# Mutating a nanobody against a bacterial pyrophosphokinase

A glutamate stands beside an isoleucine on a strand of 2-amino-4-hydroxy-6-hydroxymethyldihydropteridine pyrophosphokinase, a bacterial enzyme of folate synthesis. This pairing of charge and hydrocarbon marks the site faced by our binder, a 119-residue nanobody. Every structure and effect on binding described here comes from computation, with no experiment behind it.

Target sequence: MEHVFIGAGSNLGDRGRTLTEARLKIGKFPGTRFLRSSSVIETEPVGGPPQGKFLNAVWEIETSLGAPELRDRLLGIESELGRVRTVRNAPRPIDLDILFYGDEVVSGAPLEIPHPRLHERAFVLGPLAELAPGKFHPKLKKTVKELLESLESNR

Starting nanobody: QVQLVESGGGLVQAGGSLRLSCGASGTSISDFAMGWYRQASGKQRELVASIPDDGSTNYADSVKGRFTISRDNAKNTVYLQMNSLKPEDTAVYYCKAVRVVGGRYYPYWGQGTQVTVSS

Predicted starting complex, target first:
Amino acid sequence: MEHVFIGAGSNLGDRGRTLTEARLKIGKFPGTRFLRSSSVIETEPVGGPPQGKFLNAVWEIETSLGAPELRDRLLGIESELGRVRTVRNAPRPIDLDILFYGDEVVSGAPLEIPHPRLHERAFVLGPLAELAPGKFHPKLKKTVKELLESLESNR
Amino acid sequence: QVQLVESGGGLVQAGGSLRLSCGASGTSISDFAMGWYRQASGKQRELVASIPDDGSTNYADSVKGRFTISRDNAKNTVYLQMNSLKPEDTAVYYCKAVRVVGGRYYPYWGQGTQVTVSS
């Protein structure tokens, strides 16, 4: 069993319901148990075409699924809930990313763990710090709390 | 400075109801995502319910159908209506306000209010 942190975002349609549906579907994955959610926050989109605000959250799960299978199942949820991948940061009904998979480092396409941009995003680091401020980033050698503090000092 | 003050906690029999209030001062909550968290003795603090500024709601599975979060921005107050209370709902309940502005995450916590549910 591995502890996994998932970033979730939605900026199209009934965003709150879409997040809830995605979370419930994840809880039904084989060998998987939903542990905790951060607060759901509303944020401005980063880059891309003009679009509505996101609802964002971070979820903690426990799973026996390997990281590639977990990713494939998360993509399945995105497809089922109507995501169309066209342009980076385009509006989407649901976006689900693996942030951490235990302490693993996975490099190369199509799966990169820890998520390559989590440390650049307050809308990820803030909610993640609500759940696991002491979680160590195995590649950057800093805790989630330290990464959030570093992001704030670069302003 | 932002301050959050919870009230409405207390002792209640199983099956009963309580309504928690969180009053904010030092800012308007209209731009904040608001939430209720709880922490039982010896356990990690967990989200109970959240309500971002668009008014959509999200609940922990353990309270869905029994608890209702709401906000009244004009009164600068967030509520948690807790129905059909169970002994496992016993915890200190905390109000939280959060926003992300200019790439920075701004969380604020209340002091907490005790809820005790007897069997």

Residues are numbered sequentially along each chain, without an antibody numbering scheme. The glutamate is the target's Glu42, on the strand that includes Ile41 and Thr43. The nanobody's CDR2 lies by this strand and the preceding loop, while CDR3 reaches the helices bearing the target's Gly126 and Leu148.

All mutations are in the nanobody. Each candidate is built on, and compared with, the best design so far, called the current lead.

## p.Ser56Ile

The CDR2 mutation p.Ser56Ile is predicted to diminish binding sharply. Ser56 only grazes the target's Leu55, so a larger hydrophobic side chain could plausibly improve the contact. Yet the candidate has no reliable modelled pose, and the contacts do not explain why.

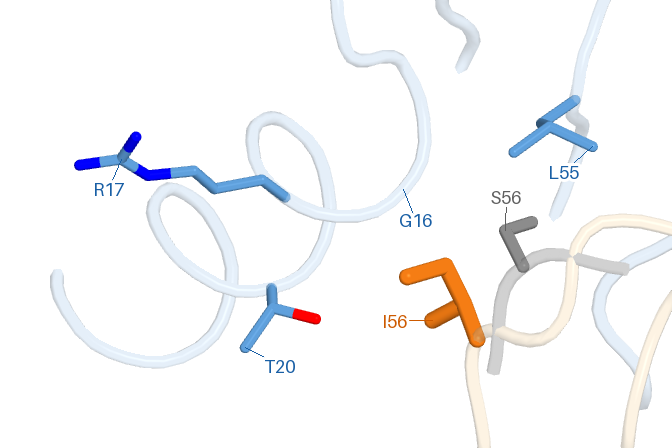
The p.Ser56Ile site, with the old side chain gray, the new one orange, and target residues Gly16, Arg17, Thr20 and Leu55 blue. In every panel, a dashed line is a polar contact in that particular model; the text follows the consensus of the predictions, so the two can differ.

## p.Asp54Arg

With p.Asp54Arg, predicted binding diminishes steeply. Asp54 in CDR2 forms a salt bridge with the target's Arg15 but sits near the like-charged Glu42. The candidate cannot be placed with confidence. Reversing the charge may simply move the repulsion to Arg15 while adding bulk.

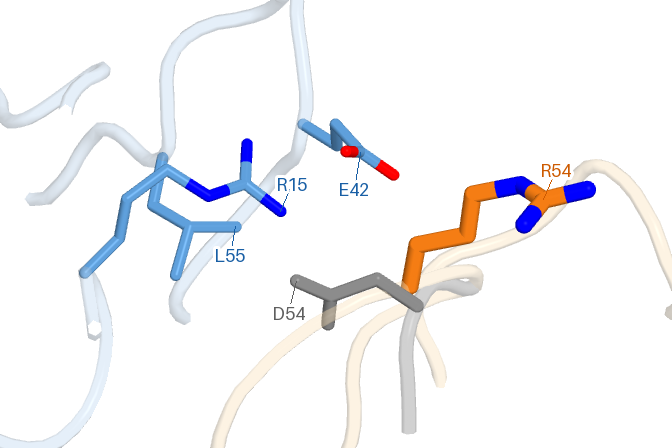
The p.Asp54Arg candidate laid onto the earlier pose, beside target Arg15, Glu42 and Leu55.

## p.Gly102Ser

In CDR3, p.Gly102Ser is predicted to leave binding essentially unchanged. Neither glycine nor serine touches the target consistently, so the added hydroxyl has no evident partner. The starting design remains the current lead.

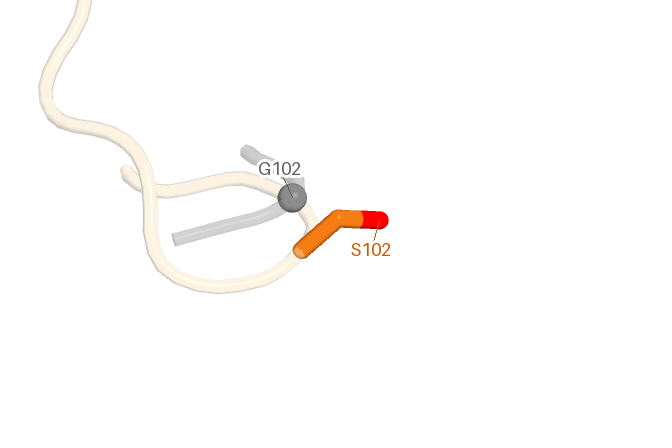
The p.Gly102Ser site, with no target residue close enough to be drawn.

## p.Pro52Leu

Introducing p.Pro52Leu is predicted to diminish binding severely. Pro52 in CDR2 rests against the target's Leu55, whereas the leucine candidate finds no dependable pose. Both side chains are hydrophobic, which suggests a problem of shape: leucine may reach too far for this space.

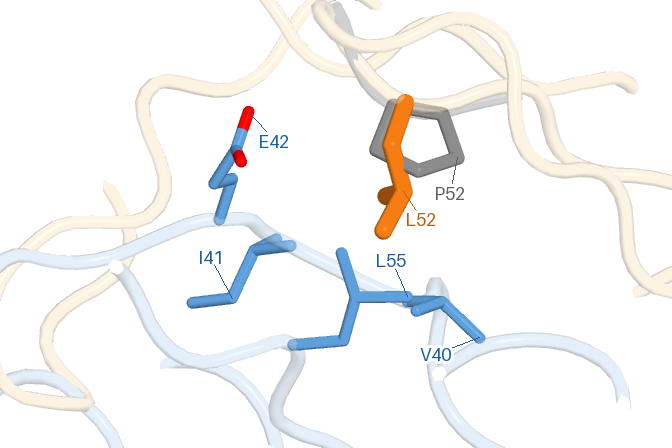
The p.Pro52Leu candidate laid onto the earlier pose, near target Val40, Ile41, Glu42 and Leu55.

## p.Tyr105Asn

Binding is predicted to diminish greatly with p.Tyr105Asn. The CDR3 tyrosine lies across the target's Gly126, Pro127 and Leu148, where glycine's lack of a side chain leaves room for a flat ring. The candidate has no convincing pose, and a small amide probably cannot cover this nonpolar patch.

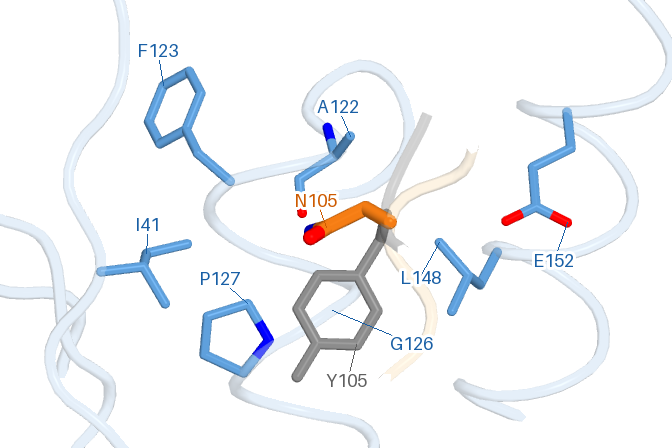
The p.Tyr105Asn candidate laid onto the earlier pose, with target residues including Gly126, Pro127 and Leu148.

## p.Tyr105Met

At the same position, p.Tyr105Met is predicted to diminish binding drastically. Methionine is hydrophobic and flexible but lacks tyrosine's broad face, and again no trustworthy pose emerges. Hydrophobicity alone seems insufficient for the surface around the target's Gly126.

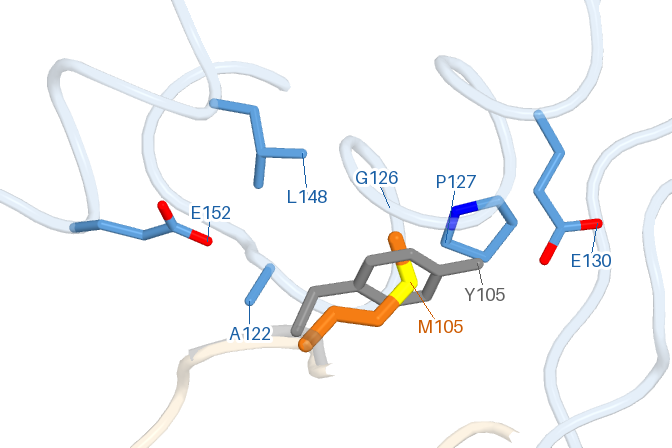
The p.Tyr105Met candidate laid onto the earlier pose, with target residues including Gly126, Pro127 and Leu148.

## p.Asp54Ser

The mutation p.Asp54Ser is predicted to boost binding. Serine gives up the salt bridge to the target's Arg15, but hydrogen-bonds to both Arg15 and Glu42, and its backbone also bonds to Glu42. Between opposite charges, a small neutral group that can donate and accept hydrogen bonds appears to fit better than aspartate or arginine. This candidate becomes the current lead.

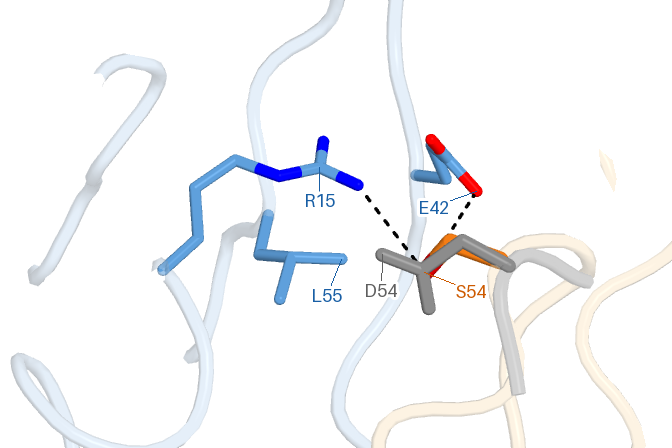
The p.Asp54Ser site, with target Arg15, Glu42 and Leu55.

## p.Ala33Ser and p.Ser56Ile

Together, p.Ala33Ser and p.Ser56Ile are predicted to boost binding. In CDR1, Ser33 keeps alanine's contact with the target's Ile41 and adds a hydrogen bond to the Glu42 backbone. Ile56 settles against the target's Gly16, which serine only brushed.

Elsewhere, the nanobody's Tyr37 gains packing against Glu130, its Pro52 meets Ile41, and its Asp53 forms a salt bridge with the target's Lys53. Ser54 loses its bond to Arg15.

Both mutations are carried forward, and neither can be credited alone. Ile56 fared badly in the starting design, so its effect seems to depend on the accompanying residues.

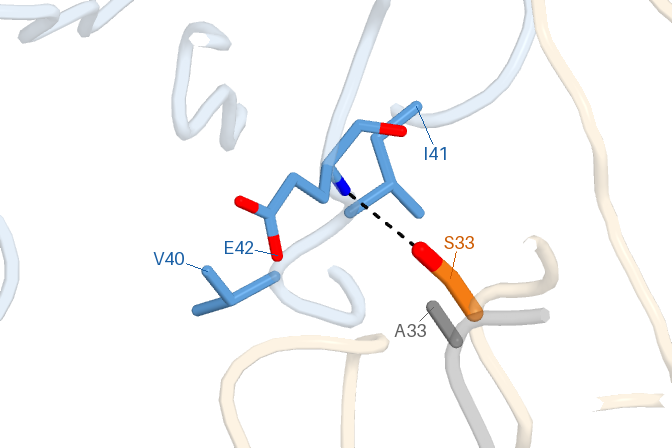
The p.Ala33Ser site, with target Val40, Ile41 and Glu42.

## p.Gly103Pro and p.Tyr106Phe

Pairing p.Gly103Pro with p.Tyr106Phe in CDR3 is predicted to diminish binding. Gly103 hardly reaches the target's Ala122, while proline meets Leu151 and Arg155. Phe106, however, loses tyrosine's contact with the target's Ser153. Either that loss or a stiffer loop could be responsible, and the pair is dropped.

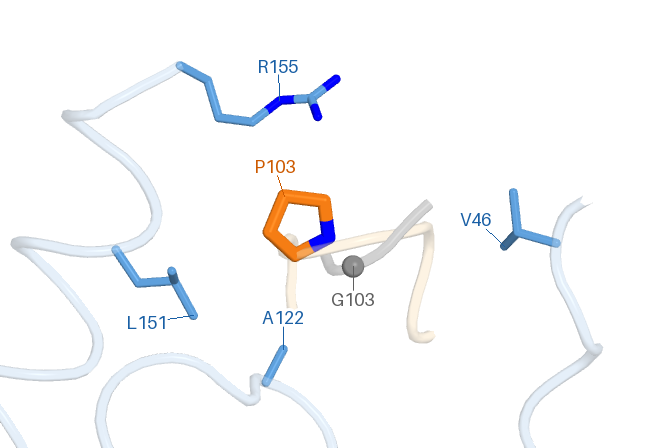
The p.Gly103Pro site, with target Val46, Ala122, Leu151 and Arg155.

## p.Ser33Asp and p.Val100Gly

Predicted binding diminishes heavily when p.Ser33Asp joins p.Val100Gly. In the current lead, Ser33 engages the target's Ile41 and Glu42 backbone, and Val100 in CDR3 leans on Thr43. The candidate's pose is unresolved. Aspartate would bring negative charge near Glu42 and glycine would remove packing, but their effects cannot be separated.

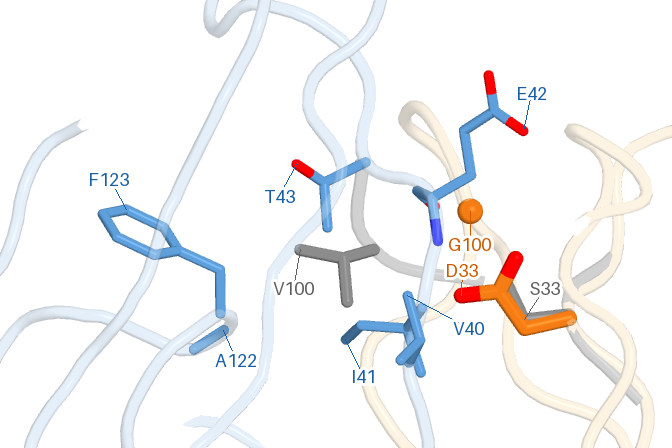
The candidate with p.Ser33Asp and p.Val100Gly laid onto the earlier pose, with target residues including Ile41, Glu42 and Thr43.

## p.Asn58Trp

In CDR2, p.Asn58Trp is predicted to diminish binding substantially. Tryptophan touches the target's Val40, as asparagine does, but the nanobody's Ser50 loses its hydrogen bond to the Val40 backbone and Pro52 leaves Ile41. The large ring probably nudges CDR2 out of place. A new bond from Arg104 in CDR3 to the target's Glu152 backbone does not compensate.

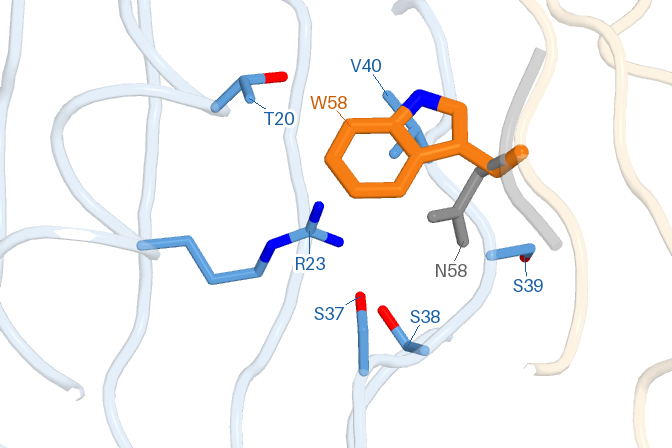
The p.Asn58Trp site, with target residues including Arg23, Ser37 and Val40.

## p.Asn58Glu and p.Tyr106Val

The combination of p.Asn58Glu and p.Tyr106Val is predicted to diminish binding. Glu58 keeps the contact with the target's Val40 and extends to Ser37, while Val106 loses hold of Ser153. The nanobody also gains hydrogen bonds, from its Asp53 backbone to Glu42 and from Arg104 to the Glu152 backbone. Both candidates that replace Tyr106 fare worse, which hints at its value, although neither isolates it.

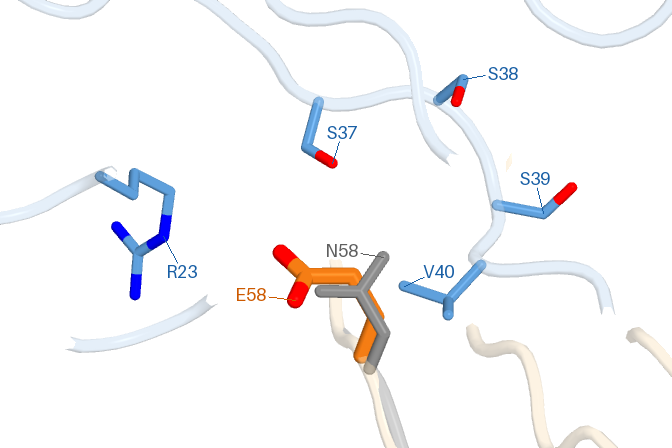
The p.Asn58Glu site, with target residues including Arg23, Ser37 and Val40.

## p.Pro52Val and p.Asn58Ser

Binding is predicted to hold about steady with p.Pro52Val and p.Asn58Ser. Val52 retains proline's contacts with the target's Ile41 and Leu55 and adds Val40 and Glu42, while Ser58 nearly loses touch with Val40. A gain may offset a loss, or both changes may be neutral. Compact valine seems to fit where leucine did not, though in a different background. The current lead stays.

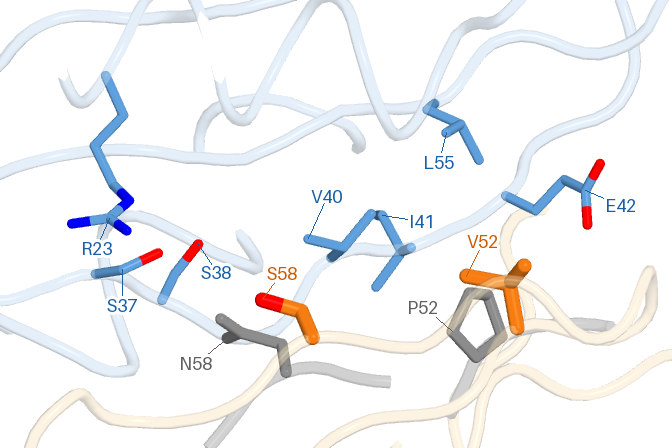
The p.Pro52Val and p.Asn58Ser sites, with target residues including Val40, Ile41, Glu42 and Leu55.

## p.Tyr105Ile

With p.Tyr105Ile, binding is predicted to diminish markedly. Isoleucine contacts the target's Ala122 and Glu152 instead of Gly126 and Leu148, where tyrosine sits. Together with the asparagine and methionine results, this suggests that the patch needs the reach and flatness of a ring.

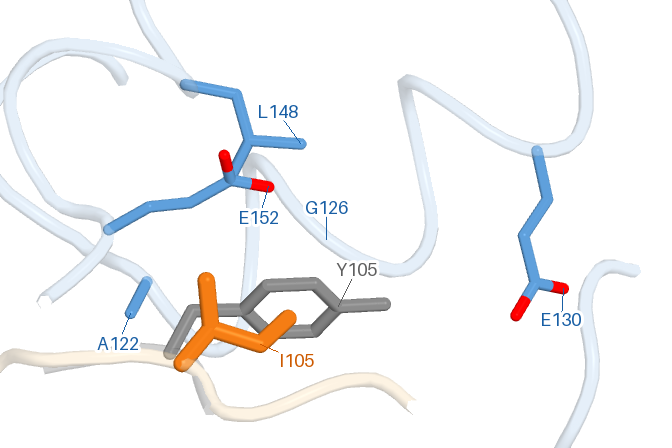
The p.Tyr105Ile site, with target residues including Ala122, Gly126, Leu148 and Glu152.

## p.Gly103Met and p.Pro107Asn

Making p.Gly103Met and p.Pro107Asn together is predicted to diminish binding strongly. Met103 trades glycine's faint contact with the target's Ala122 for one with Leu151, while Asn107 loses proline's contact with Glu152. Glycine and proline both influence backbone shape, so either replacement could disturb CDR3.

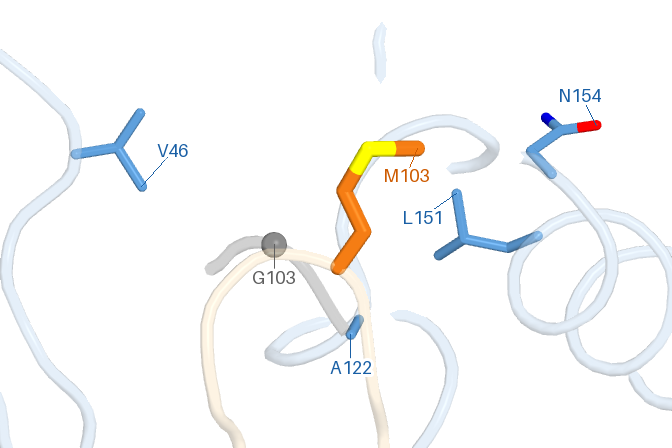
The p.Gly103Met site, with target Val46, Ala122, Leu151 and Asn154.

## p.Asp53Pro

The CDR2 mutation p.Asp53Pro is predicted to boost binding. Asp53 forms a salt bridge with the target's Lys53 but presses against the like-charged Glu42. Proline keeps the Glu42 contact without the charge, and may also steady the loop. This apparently outweighs losing the salt bridge and Ser54's side-chain bond to Glu42. The candidate becomes the current lead.

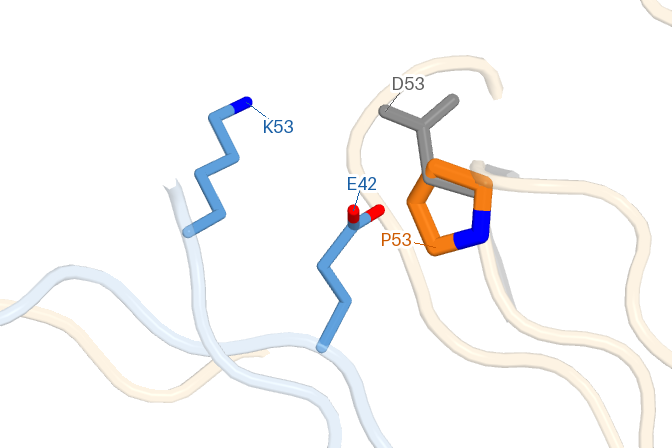
The p.Asp53Pro site, with target Glu42 and Lys53.

## p.Asn58Val

The mutation p.Asn58Val is predicted to diminish binding. In the current lead, Asn58 hydrogen-bonds to the target's Arg23, Ser37 and Ser38 backbone, besides touching Val40. Valine preserves only the Val40 contact. Considering tryptophan, glutamate and serine as well, a small, neutral, polar residue seems best suited here.

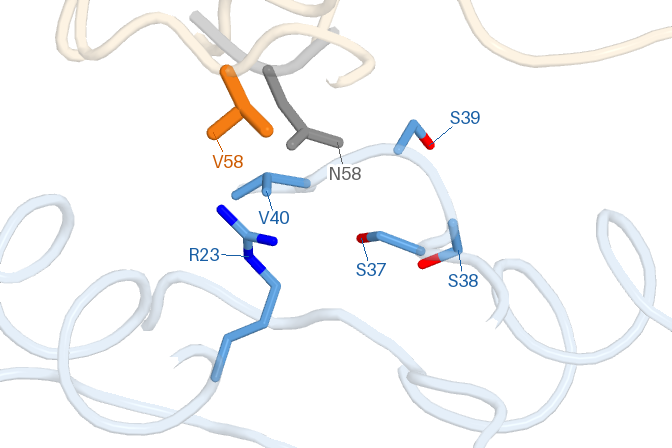
The p.Asn58Val site, with target residues including Arg23, Ser37, Ser38 and Val40.

## The resulting design

The best design overall carries p.Ala33Ser, p.Asp53Pro, p.Asp54Ser and p.Ser56Ile. Its modelled interface is confident, and it is predicted to bind far better than the starting nanobody.

Final nanobody: QVQLVESGGGLVQAGGSLRLSCGASGTSISDFSMGWYRQASGKQRELVASIPPSGITNYADSVKGRFTISRDNAKNTVYLQMNSLKPEDTAVYYCKAVRVVGGRYYPYWGQGTQVTVSS

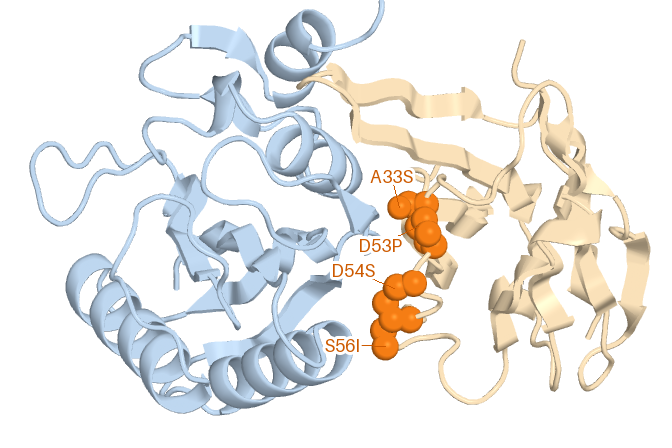
The final complex, with the target pale blue, the nanobody pale orange, and side chains that differ from the start as orange spheres.

## What this target wants from a binder

Around the target's Glu42, the predictions favor compact, uncharged residues. The nanobody's Pro53 rests against the glutamate, Ser54 bonds to it through its own backbone, and Ser33 bonds to the glutamate's backbone. Both aspartates are better replaced, even at the cost of salt bridges, and arginine at position 54 is disfavored.

Nearby, the predictions favor a compact hydrophobic residue at nanobody position 52, against the target's Ile41 and Leu55. Ile56 covers Gly16 and Leu55, but is supported only alongside Ser33 and Ser54. Position 58 suits a small polar side chain such as asparagine, while tryptophan and valine are best avoided.

In CDR3, the clearest preference is for Tyr105 over the target's Gly126 and Leu148. Keeping Val100, Gly103, Tyr106 and Pro107 is also favored, though that evidence comes only from paired mutations.

The modelled interface further relies on the nanobody's Tyr37, Leu47 and Ser50 around the target's Ser39, and on salt bridges from its Asp61 to Arg23 and its Lys96 to Glu130. These positions were never varied, so their preferences remain untested.